An antibody Fv against the tellurite resistance protein TerB

Our target was the tellurite resistance protein TerB, or possibly one domain of it. The site lay toward its C-terminus, on a helical surface that mixes hydrophobic and charged side chains and ends in a short tail.

The target sequence was: MNFTEEFYEGLANLFYAVSMADKNMTVEEKKSIVKRVEKNWSNSNKSGSEQVYETLRSLIKDKSSSEEAYENFKNYYLTHQEEFSKDVIHDLLVAAHEISNSTAGKNKSELIILAKLYKLFKLA

The starting antibody was: VH: QVQLVQSGAEVKKPGSSVKVSCKASGYTDDSYLINWVRQAPGQGLEYLGIIFPLIDFTNYNEKFKGRVTITADKSTSTAYMELSSLRSEDTAVYYCARSDFRNTFGGGKDVVWGQGTMVTVSS VL: DVVMTQSPLSLPVTLGQPASISCRSSQSLKFSDRYDLLYWFQQRPGQSPRRLIYQGSNLDSGVPDRFSGSGSGTDFTLKISRVEAEDVGVYYCMQGFYFHRTFGQGTKLEIK

Modelled complex:
Amino acid sequence: MNFTEEFYEGLANLFYAVSMADKNMTVEEKKSIVKRVEKNWSNSNKSGSEQVYETLRSLIKDKSSSEEAYENFKNYYLTHQEEFSKDVIHDLLVAAHEISNSTAGKNKSELIILAKLYKLFKLA
Amino acid sequence: QVQLVQSGAEVKKPGSSVKVSCKASGYTDDSYLINWVRQAPGQGLEYLGIIFPLIDFTNYNEKFKGRVTITADKSTSTAYMELSSLRSEDTAVYYCARSDFRNTFGGGKDVVWGQGTMVTVSS
Amino acid sequence: DVVMTQSPLSLPVTLGQPASISCRSSQSLKFSDRYDLLYWFQQRPGQSPRRLIYQGSNLDSGVPDRFSGSGSGTDFTLKISRVEAEDVGVYYCMQGFYFHRTFGQGTKLEIK
């Protein structure tokens, strides 16, 4: 399956939103996100992880909020639902949980983003 | 450890409404869901609906076609299920069950059932 | 909706003998590489359901180790290695992945 740059940009926005526990993102968190995208959603020509990294860097530089990043993902999902098979959604939820668990203690903002994601997919 | 205590048994006439409460005790945070499930005499378990208080979200089984209303009061750690336009086939034990939406995927400790509330609908 | 199908629906067993209950899901319940979101409950006569197995194969606290859960994806099994008198009741599998929780039909275990 070949995923577009826009798909990877959407994933980066989502994982940024989930990982912003204290309004900072560490180098370790960025690497973890990139590695997880490579594991689950690689293309044959490897452009996806670069797009994720660049999108994360841009979001950090712009000091984007978790809410803004979540809305970017939501808008992409709603206009590209055919790209989100049951298997993609399943792996995406798994990744979101693992990313949110990679730092000490979840705050309420992370819980709200996860809850919104479950509602968006009509799951949980 | 969380425990759930439900309101007592009720006898109702057809066409009336019933409201069952489910009070949680013990430590909790905002990451929980309350499921409502019923069991008619001699029958299996049937989902009624769920409330996700953190985002003010409810989901209902369409079988009940708007007769079920589920609410929660965070200040008292109490969830409520109201079933309107009661019929004889609504005679059942009604259960609340609490789970953590995060722990649905990772934790084993969060599915706790209330003791059940018998609702009898008869004329 | 995820359809959960149990078999058998009635299970008479001689005391001390093994018992096995099957549950099949219409969709995969796999969560990450660690767990399947499949749960087993026991309901003794006149009681609330009690969880036995969580996430496919994990034994809940206070459940005897003669109970075990196995399987992955869509096919799951609850086993009792040696049935005891207190094991009489109805056993349900449940998927815990989606908002609309769905249950198997129940398997009534009886001592014959």
């Amino acid at each position: 399956m070949n995923f577009t740059e826009e798909f990877y940009e959407g994933l980066a926005n989502l994982f940024y939103a989930v990982s912003m526990a204290d309004k900072n993102m560490t180098v370790e968190e960025k690497k973890s996100i990139v590695k997880r995208v490579e594991k689950n959603w690689s293309n044959s020509n490897k452009s996806g992880s670069e797009q994720v990294y660049e999108t994360l860097r841009s979001l950090i530089k712009d000091k984007s909020s978790s809410e803004e990043a979540y809305e970017n993902f939501k808008n992409y999902y709603l206009t590209h639902q055919e790209e989100f098979s049951k298997d993609v959604i399943h792996d995406l939820l798994v990744a979101a949980h693992e990313i949110s668990n990679s730092t000490a203690g979840k705050n309420k903002s992370e819980l709200i983003i996860l809850a919104k994601l479950y509602k968006l997919f009509k799951l949980a | 450890q969380v425990q759930l205590v439900q309101s007592g048994a009720e006898v109702k006439k057809p066409g009336s409404s019933v409201k069952v409460s489910c009070k949680a005790s013990g430590y909790t945070d905002d990451s929980y869901l309350i499921n409502w499930v019923r069991q008619a005499p001699g029958q299996g378990l049937e989902y009624l609906g769920i409330i996700f208080p953190l985002i003010d979200f409810t989901n209902y089984n369409e079988k009940f076609k708007g007769r079920v209303t589920i609410t929660a009061d965070k200040s008292t750690s109490t969830a409520y299920m109201e079933l309107s336009s009661l019929r004889s086939e609504d005679t059942a034990v009604y259960y609340c069950a609490r789970s953590d939406f995060r722990n649905t995927f990772g934790g084993g400790k969060d599915v706790v059932w209330g003791q059940g509330t018998m609702v009898t609908v008869s004329s | 909706d995820v359809v959960m199908t149990q078999s058998p629906l009635s299970l008479p067993v001689t005391l001390g003998q093994p018992a096995s209950i099957s549950c099949r899901s219409s969709q995969s319940l796999k969560f990450s590489d660690r767990y399947d979101l499949l749960y087993w409950f026991q309901q003794r006569p006149g009681q609330s359901p009690r969880r036995l197995i969580y996430q496919g194969s994990n034994l809940d606290s206070g459940v005897p180790d003669r109970f075990s859960g196995s399987g992955s994806g869509t096919d799951f099994t609850l086993k009792i290695s040696r049935v005891e008198a207190e094991d009489v009741g109805v056993y349900y599998c449940m998927q815990g992945f989606y908002f609309h929780r769905t249950f198997g039909q129940g398997t009534k275990l009886e001592i014959k």

Every structure and binding outcome here came from computation, and none was measured. Numbering runs sequentially along each chain. I will call antibody residues heavy or light, and all others belong to the target.

At the start, heavy-chain loops covered L111, I112 and A115, with heavy D30 forming a salt bridge to K108. Light-chain aromatics lay against H90, L93, V94 and the tail.

We began with heavy I50M+F101H and light S32I+F97T, and what followed was a large predicted impairment of binding. Heavy F101 had rested on L111 and light F97 on H90 and L93, while the other positions made little contact. No reliable pose emerged, so I can only suspect that the more polar replacements lost useful packing.

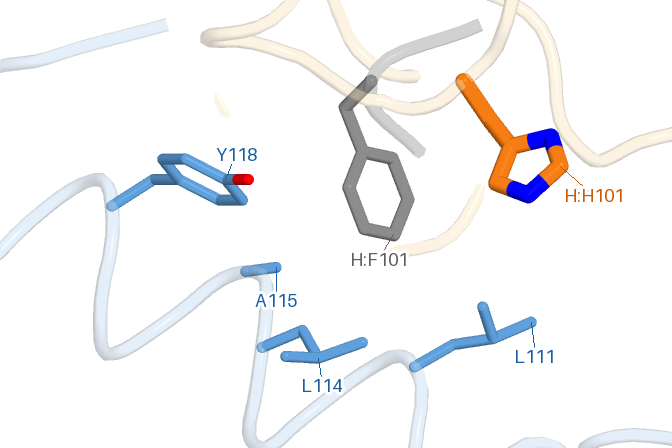
Heavy F101H is overlaid on the earlier pose near L111, L114, A115 and Y118, with the old side chain gray, the new orange and the target residues blue. These views use one predicted model apiece and draw its polar contacts as dashes; the text follows the consensus of the predictions, so the two can differ.

Against the parent sequence, meaning the best design so far, heavy I50V with light K30S was predicted to leave binding about unchanged. Heavy position 50 still had no steady partner. Light K30's backbone hydrogen bond to H90 disappeared, but light Y98 bonded to that histidine, perhaps compensating. The parent stayed.

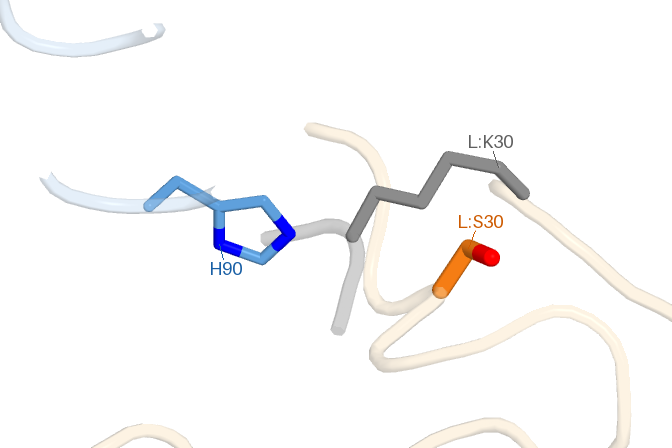
Light K30S is shown beside target H90.

As far as predicted binding went, heavy R102L with light F97L was detrimental. The arginine had leaned on L111, and the phenylalanine on H90 and L93. The candidate could not be placed with confidence, so contacts did not explain the loss.

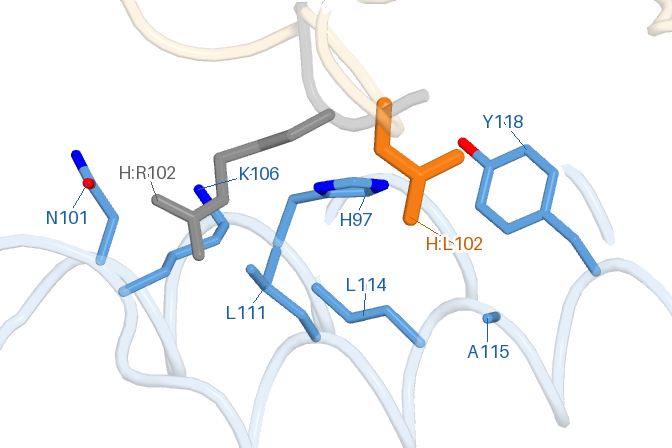
Heavy R102L is shown among target residues including H97, L111 and Y118.

Heavy F57W with light F99N yielded a binder expected to grip about as firmly as the parent sequence, which was retained. The larger heavy-chain ring traded K119 for Y118 and A124, possibly making up for light N99, which kept A124 but lost Y118. Light D33 also lost its salt bridge to K39.

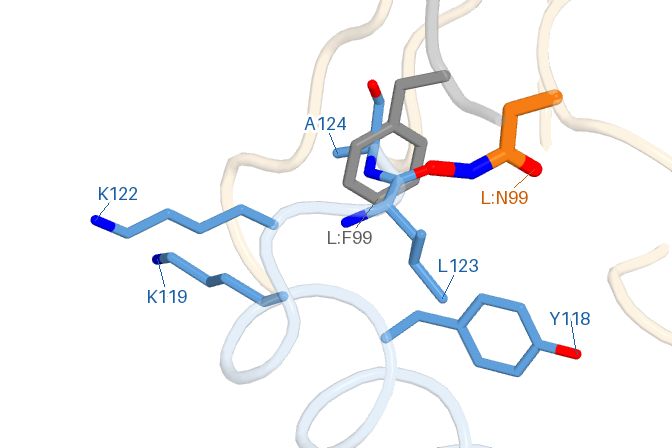
Light F99N is shown near target Y118, L123 and A124.

The heavy R102L+F105L candidate was a stronger predicted binder and became the parent sequence. The leucines kept their predecessors' partners, L111 for heavy L102, and H97 and Y118 for heavy L105. Hydrogen bonding to H90 passed from light K30 to light F31 and Y98. Leucine may suit nonpolar L111 better than arginine does, but heavy R102L had also appeared in a losing candidate, and neither mutation was tested alone.

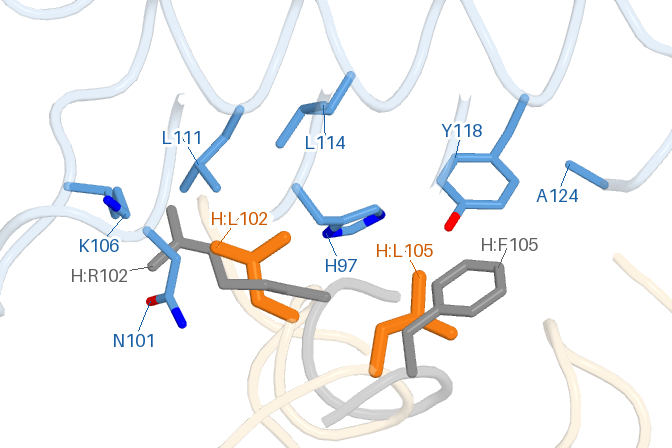
Heavy R102L+F105L is shown with target H97, L111 and Y118.

Next came heavy T58L with light K30I+S32H+Y98S, and modelled binding fell sharply. Light Y98 had hydrogen-bonded to H90 and nestled against L93, Y118 and L123, whereas the others only grazed the target. Serine probably could not fill the ring's place, though there was no dependable pose to check.

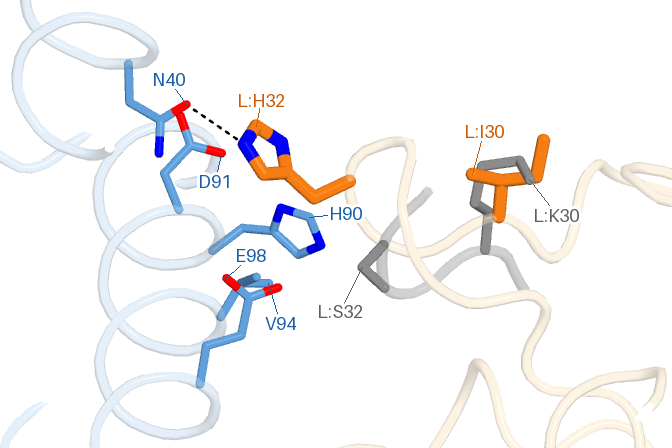
Light K30I+S32H is shown near target H90, V94 and E98.

Compared with the parent sequence, heavy D30N+S31D+L54M with light F99I was predicted to make a poorer binder. Neutral heavy N30 lost the K108 salt bridge, heavy D31 found no partner, and heavy M54 moved from I112 to K108 and L111. Light I99 still met Y118 and A124. The lost charge pair may have mattered, but the whole pose shifted too.

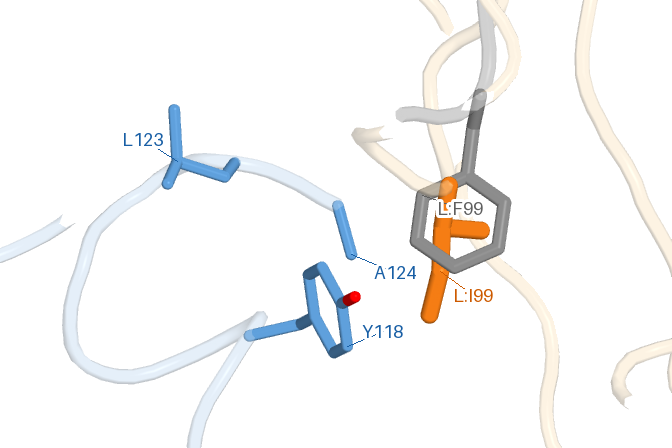
Light F99I is shown with target Y118, L123 and A124.

For computed binding, heavy T104I with light Y98E was harmful. Heavy position 104 made no steady contact before or after. The glutamate gave up the tyrosine's hydrogen bond and packing without finding a new partner, which plausibly explained the decline.

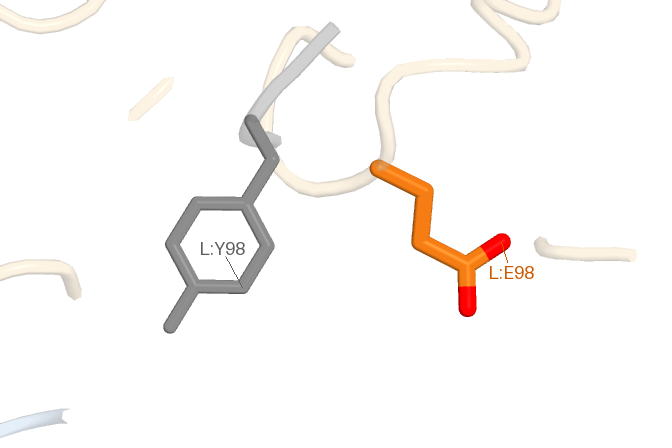
Light Y98E is shown with the old binder overlaid on the new pose and no target residue close enough to draw.

Heavy F52L+I55V gave a binder predicted to grip more firmly, and both mutations were carried forward. The smaller side chains each let go of A115, heavy V55 kept I112, and heavy L102 gained H97. Less bulk may have helped the loops settle, although the contacts offered no clear explanation.

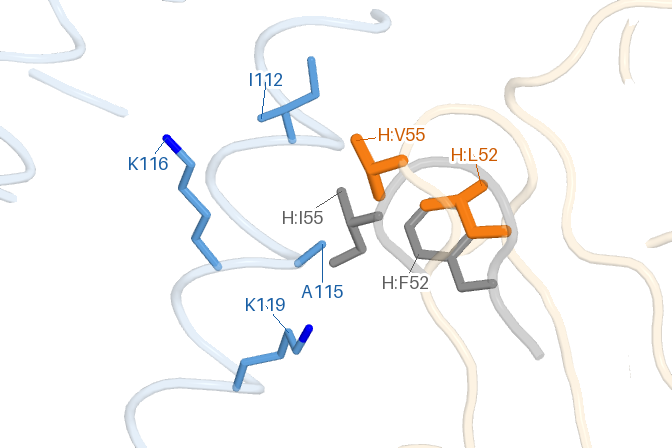
Heavy F52L+I55V is shown beside target I112, A115, K116 and K119.

The candidate with heavy S31E and light Y35N+Y98E+F99P was a far weaker binder in the prediction, with no trustworthy pose. Heavy S31 had touched K108, and light Y35 had no steady partner. Light Y98 and F99 had covered Y118 and the tail, so removing both rings may have been costly.

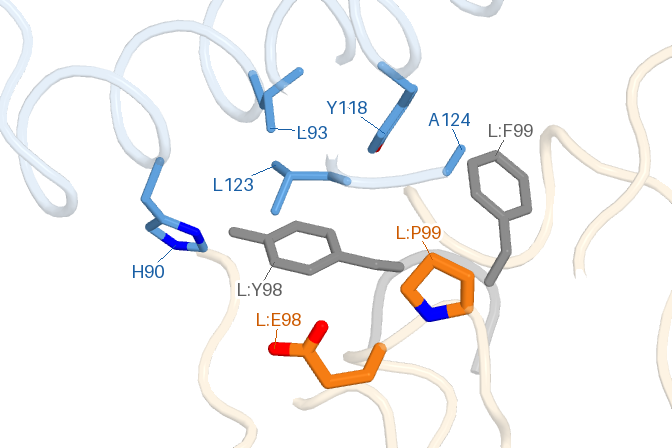
Light Y98E+F99P is overlaid on the earlier pose near target H90, Y118 and A124.

The binder was then changed by heavy K109E and light K30L+F97L+Y98E, and predicted binding was greatly impaired. Heavy K109 and light K30 had made little or no contact, but light F97 and Y98 had both engaged H90. Losing these neighbouring aromatics was a plausible cause, though the new arrangement remained uncertain.

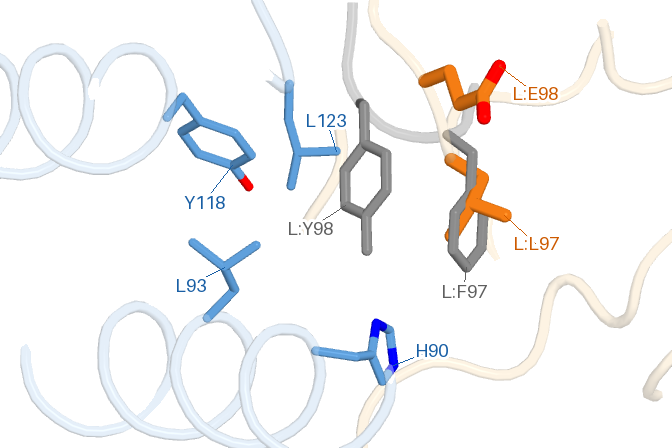
Light F97L+Y98E is overlaid on the earlier pose near target H90, L93, Y118 and L123.

Against the parent sequence, heavy S31T with light K30N+S32F+Y98H was predicted to leave a much poorer binder. Heavy S31 had met K108, while light K30 and S32 had merely brushed the helix. With no reliable pose, I can only suggest that phenylalanine crowded V94 and E98, or that histidine could not reproduce the tyrosine's packing.

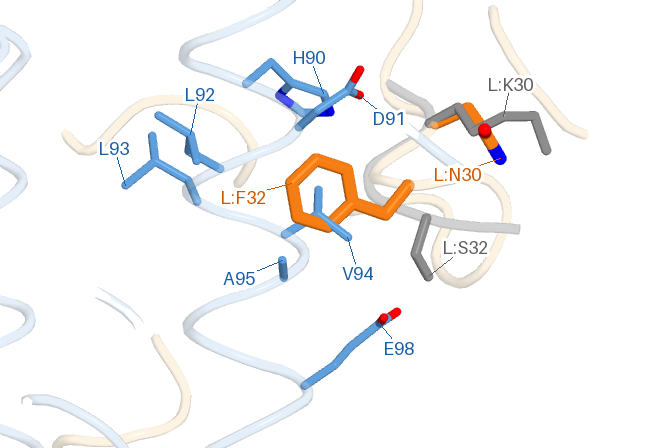
Light K30N+S32F is overlaid on the earlier pose near target H90, V94 and E98.

In terms of modelled binding, heavy S31E+F101V was detrimental. Heavy E31 kept K108 and added L111, without forming a salt bridge. Heavy F101 had spanned L111, L114 and A115, but valine reached only L111, suggesting that this hydrophobic patch preferred a large side chain.

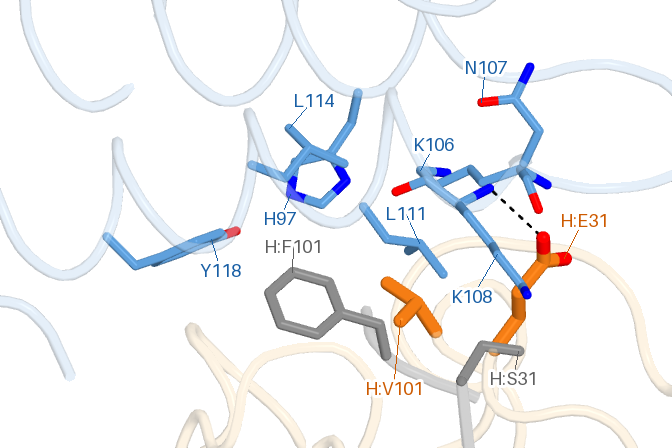
Heavy S31E+F101V is shown with target K108, L111 and L114.

Heavy T104I+K109E with light Y98E+H100P yielded a firmer predicted grip and became the parent sequence. The pose shifted, and light E98 exchanged the tyrosine's contacts for a salt bridge with K86. Heavy I104 reached Y118, where threonine had made no steady contact, while heavy I50 gained A124 and heavy L52 gained A115. Heavy position 109 and light position 100 remained without partners. Recall that heavy T104I with light Y98E had lost earlier, so their value apparently depended on the surrounding sequence and pose.

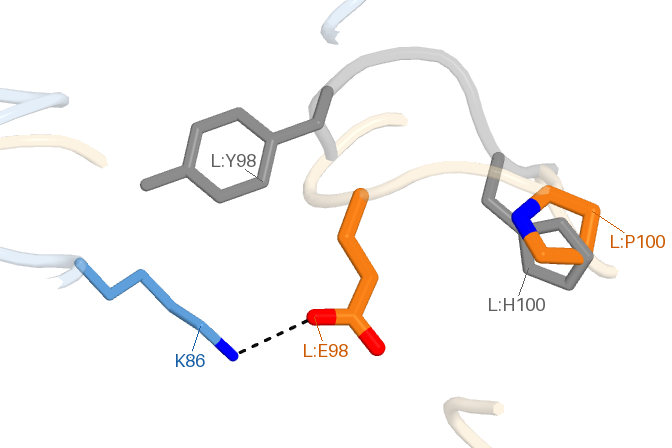
Light Y98E+H100P is shown near target K86, with the old binder overlaid on the new pose.

The light R34E+L59R candidate was a weaker predicted binder than this parent. Light R34 had lain against V94 and paired with target E98. Its replacement did neither, as we might expect when like charges face each other. Light position 59 had no steady contact either way.

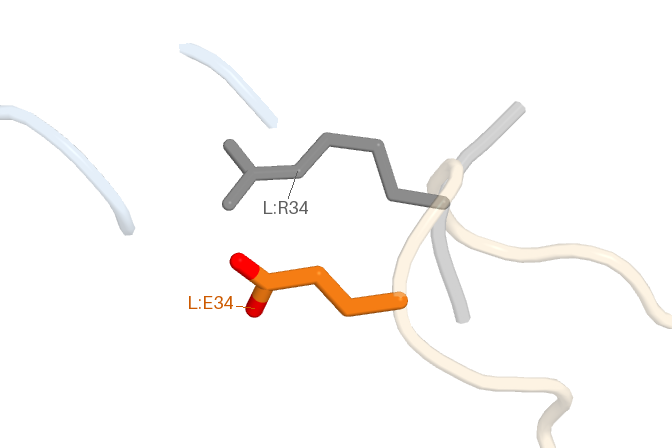
Light R34E is shown with the old binder overlaid on the new pose and no target residue within drawing range.

After heavy V55P+L105F with light R34G+E98D, computed binding suffered badly. Proline, which has no backbone NH, lost heavy V55's hydrogen bond to K119 and moved to L111 and I112. Heavy F105 left V94 and H97 for H90. Light G34 and the shorter light D98 lost their positions' salt bridges, as did heavy D30 in the shifted pose. Any of these could have contributed.

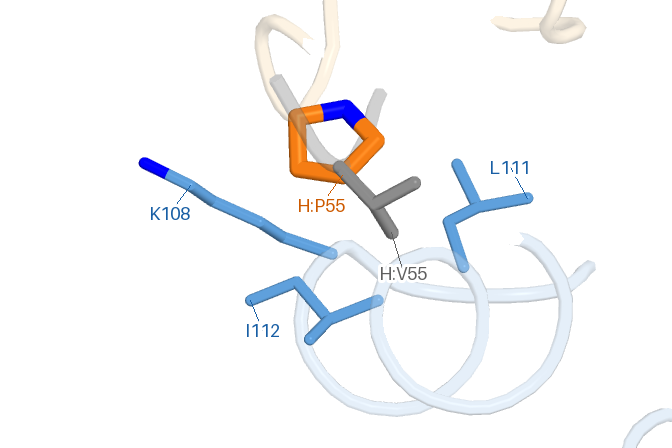
Heavy V55P is shown near target K108, L111 and I112, with the old binder overlaid on the new pose.

Relative to the parent sequence, heavy S31E+P53L with light F97L+F99P was predicted to leave binding about the same, and was not kept. Heavy E31 retained L111, and heavy position 53 stayed out of contact. Light L97 lost K86 and H90, and light R34 lost its salt bridge. Light P99 settled against L123 and A124, where phenylalanine had only skimmed the tail, perhaps offsetting those losses.

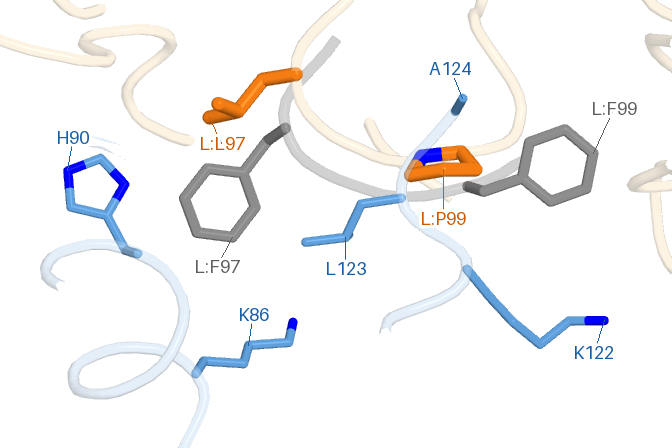
Light F97L+F99P is shown with target K86, H90, L123 and A124.

The best design therefore carried heavy F52L+I55V+R102L+T104I+F105L+K109E and light Y98E+H100P. It was predicted to bind far better than the start, with a confidently modelled interface.

Its sequence was: VH: QVQLVQSGAEVKKPGSSVKVSCKASGYTDDSYLINWVRQAPGQGLEYLGIILPLVDFTNYNEKFKGRVTITADKSTSTAYMELSSLRSEDTAVYYCARSDFLNILGGGEDVVWGQGTMVTVSS VL: DVVMTQSPLSLPVTLGQPASISCRSSQSLKFSDRYDLLYWFQQRPGQSPRRLIYQGSNLDSGVPDRFSGSGSGTDFTLKISRVEAEDVGVYYCMQGFEFPRTFGQGTKLEIK

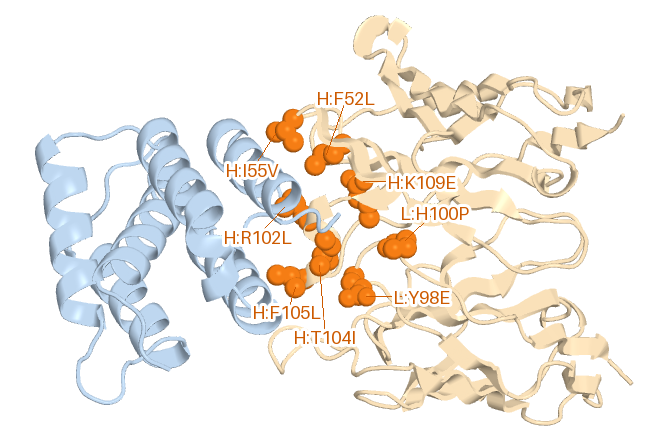
The final complex is shown with the target pale blue, the binder pale orange and the side chains that differ from the start as orange spheres.

So what did this target want? The predictions favored a hydrophobic centre, with a large ring at heavy 101 across L111, L114, A115 and Y118. Around it they favored aliphatic side chains, at heavy 102, 104 and 105 against L111, Y118 and the L93 to H97 stretch, and at heavy 52, 54 and 55 along L111 to K119. Light F31 added aromatic cover over H90, L93 and V94.

At the edges they favored complementary charges, with heavy D30 facing K108, light R34 facing target E98, and light E98 facing K86. Where that last pair did not form, tyrosine was the preferred residue at light 98. They generally disfavored combinations that removed or reversed those charges, shrank heavy F101, or stripped light-chain aromatics without supplying new contacts. Since mutations always came in groups, each of these preferences remains an inference.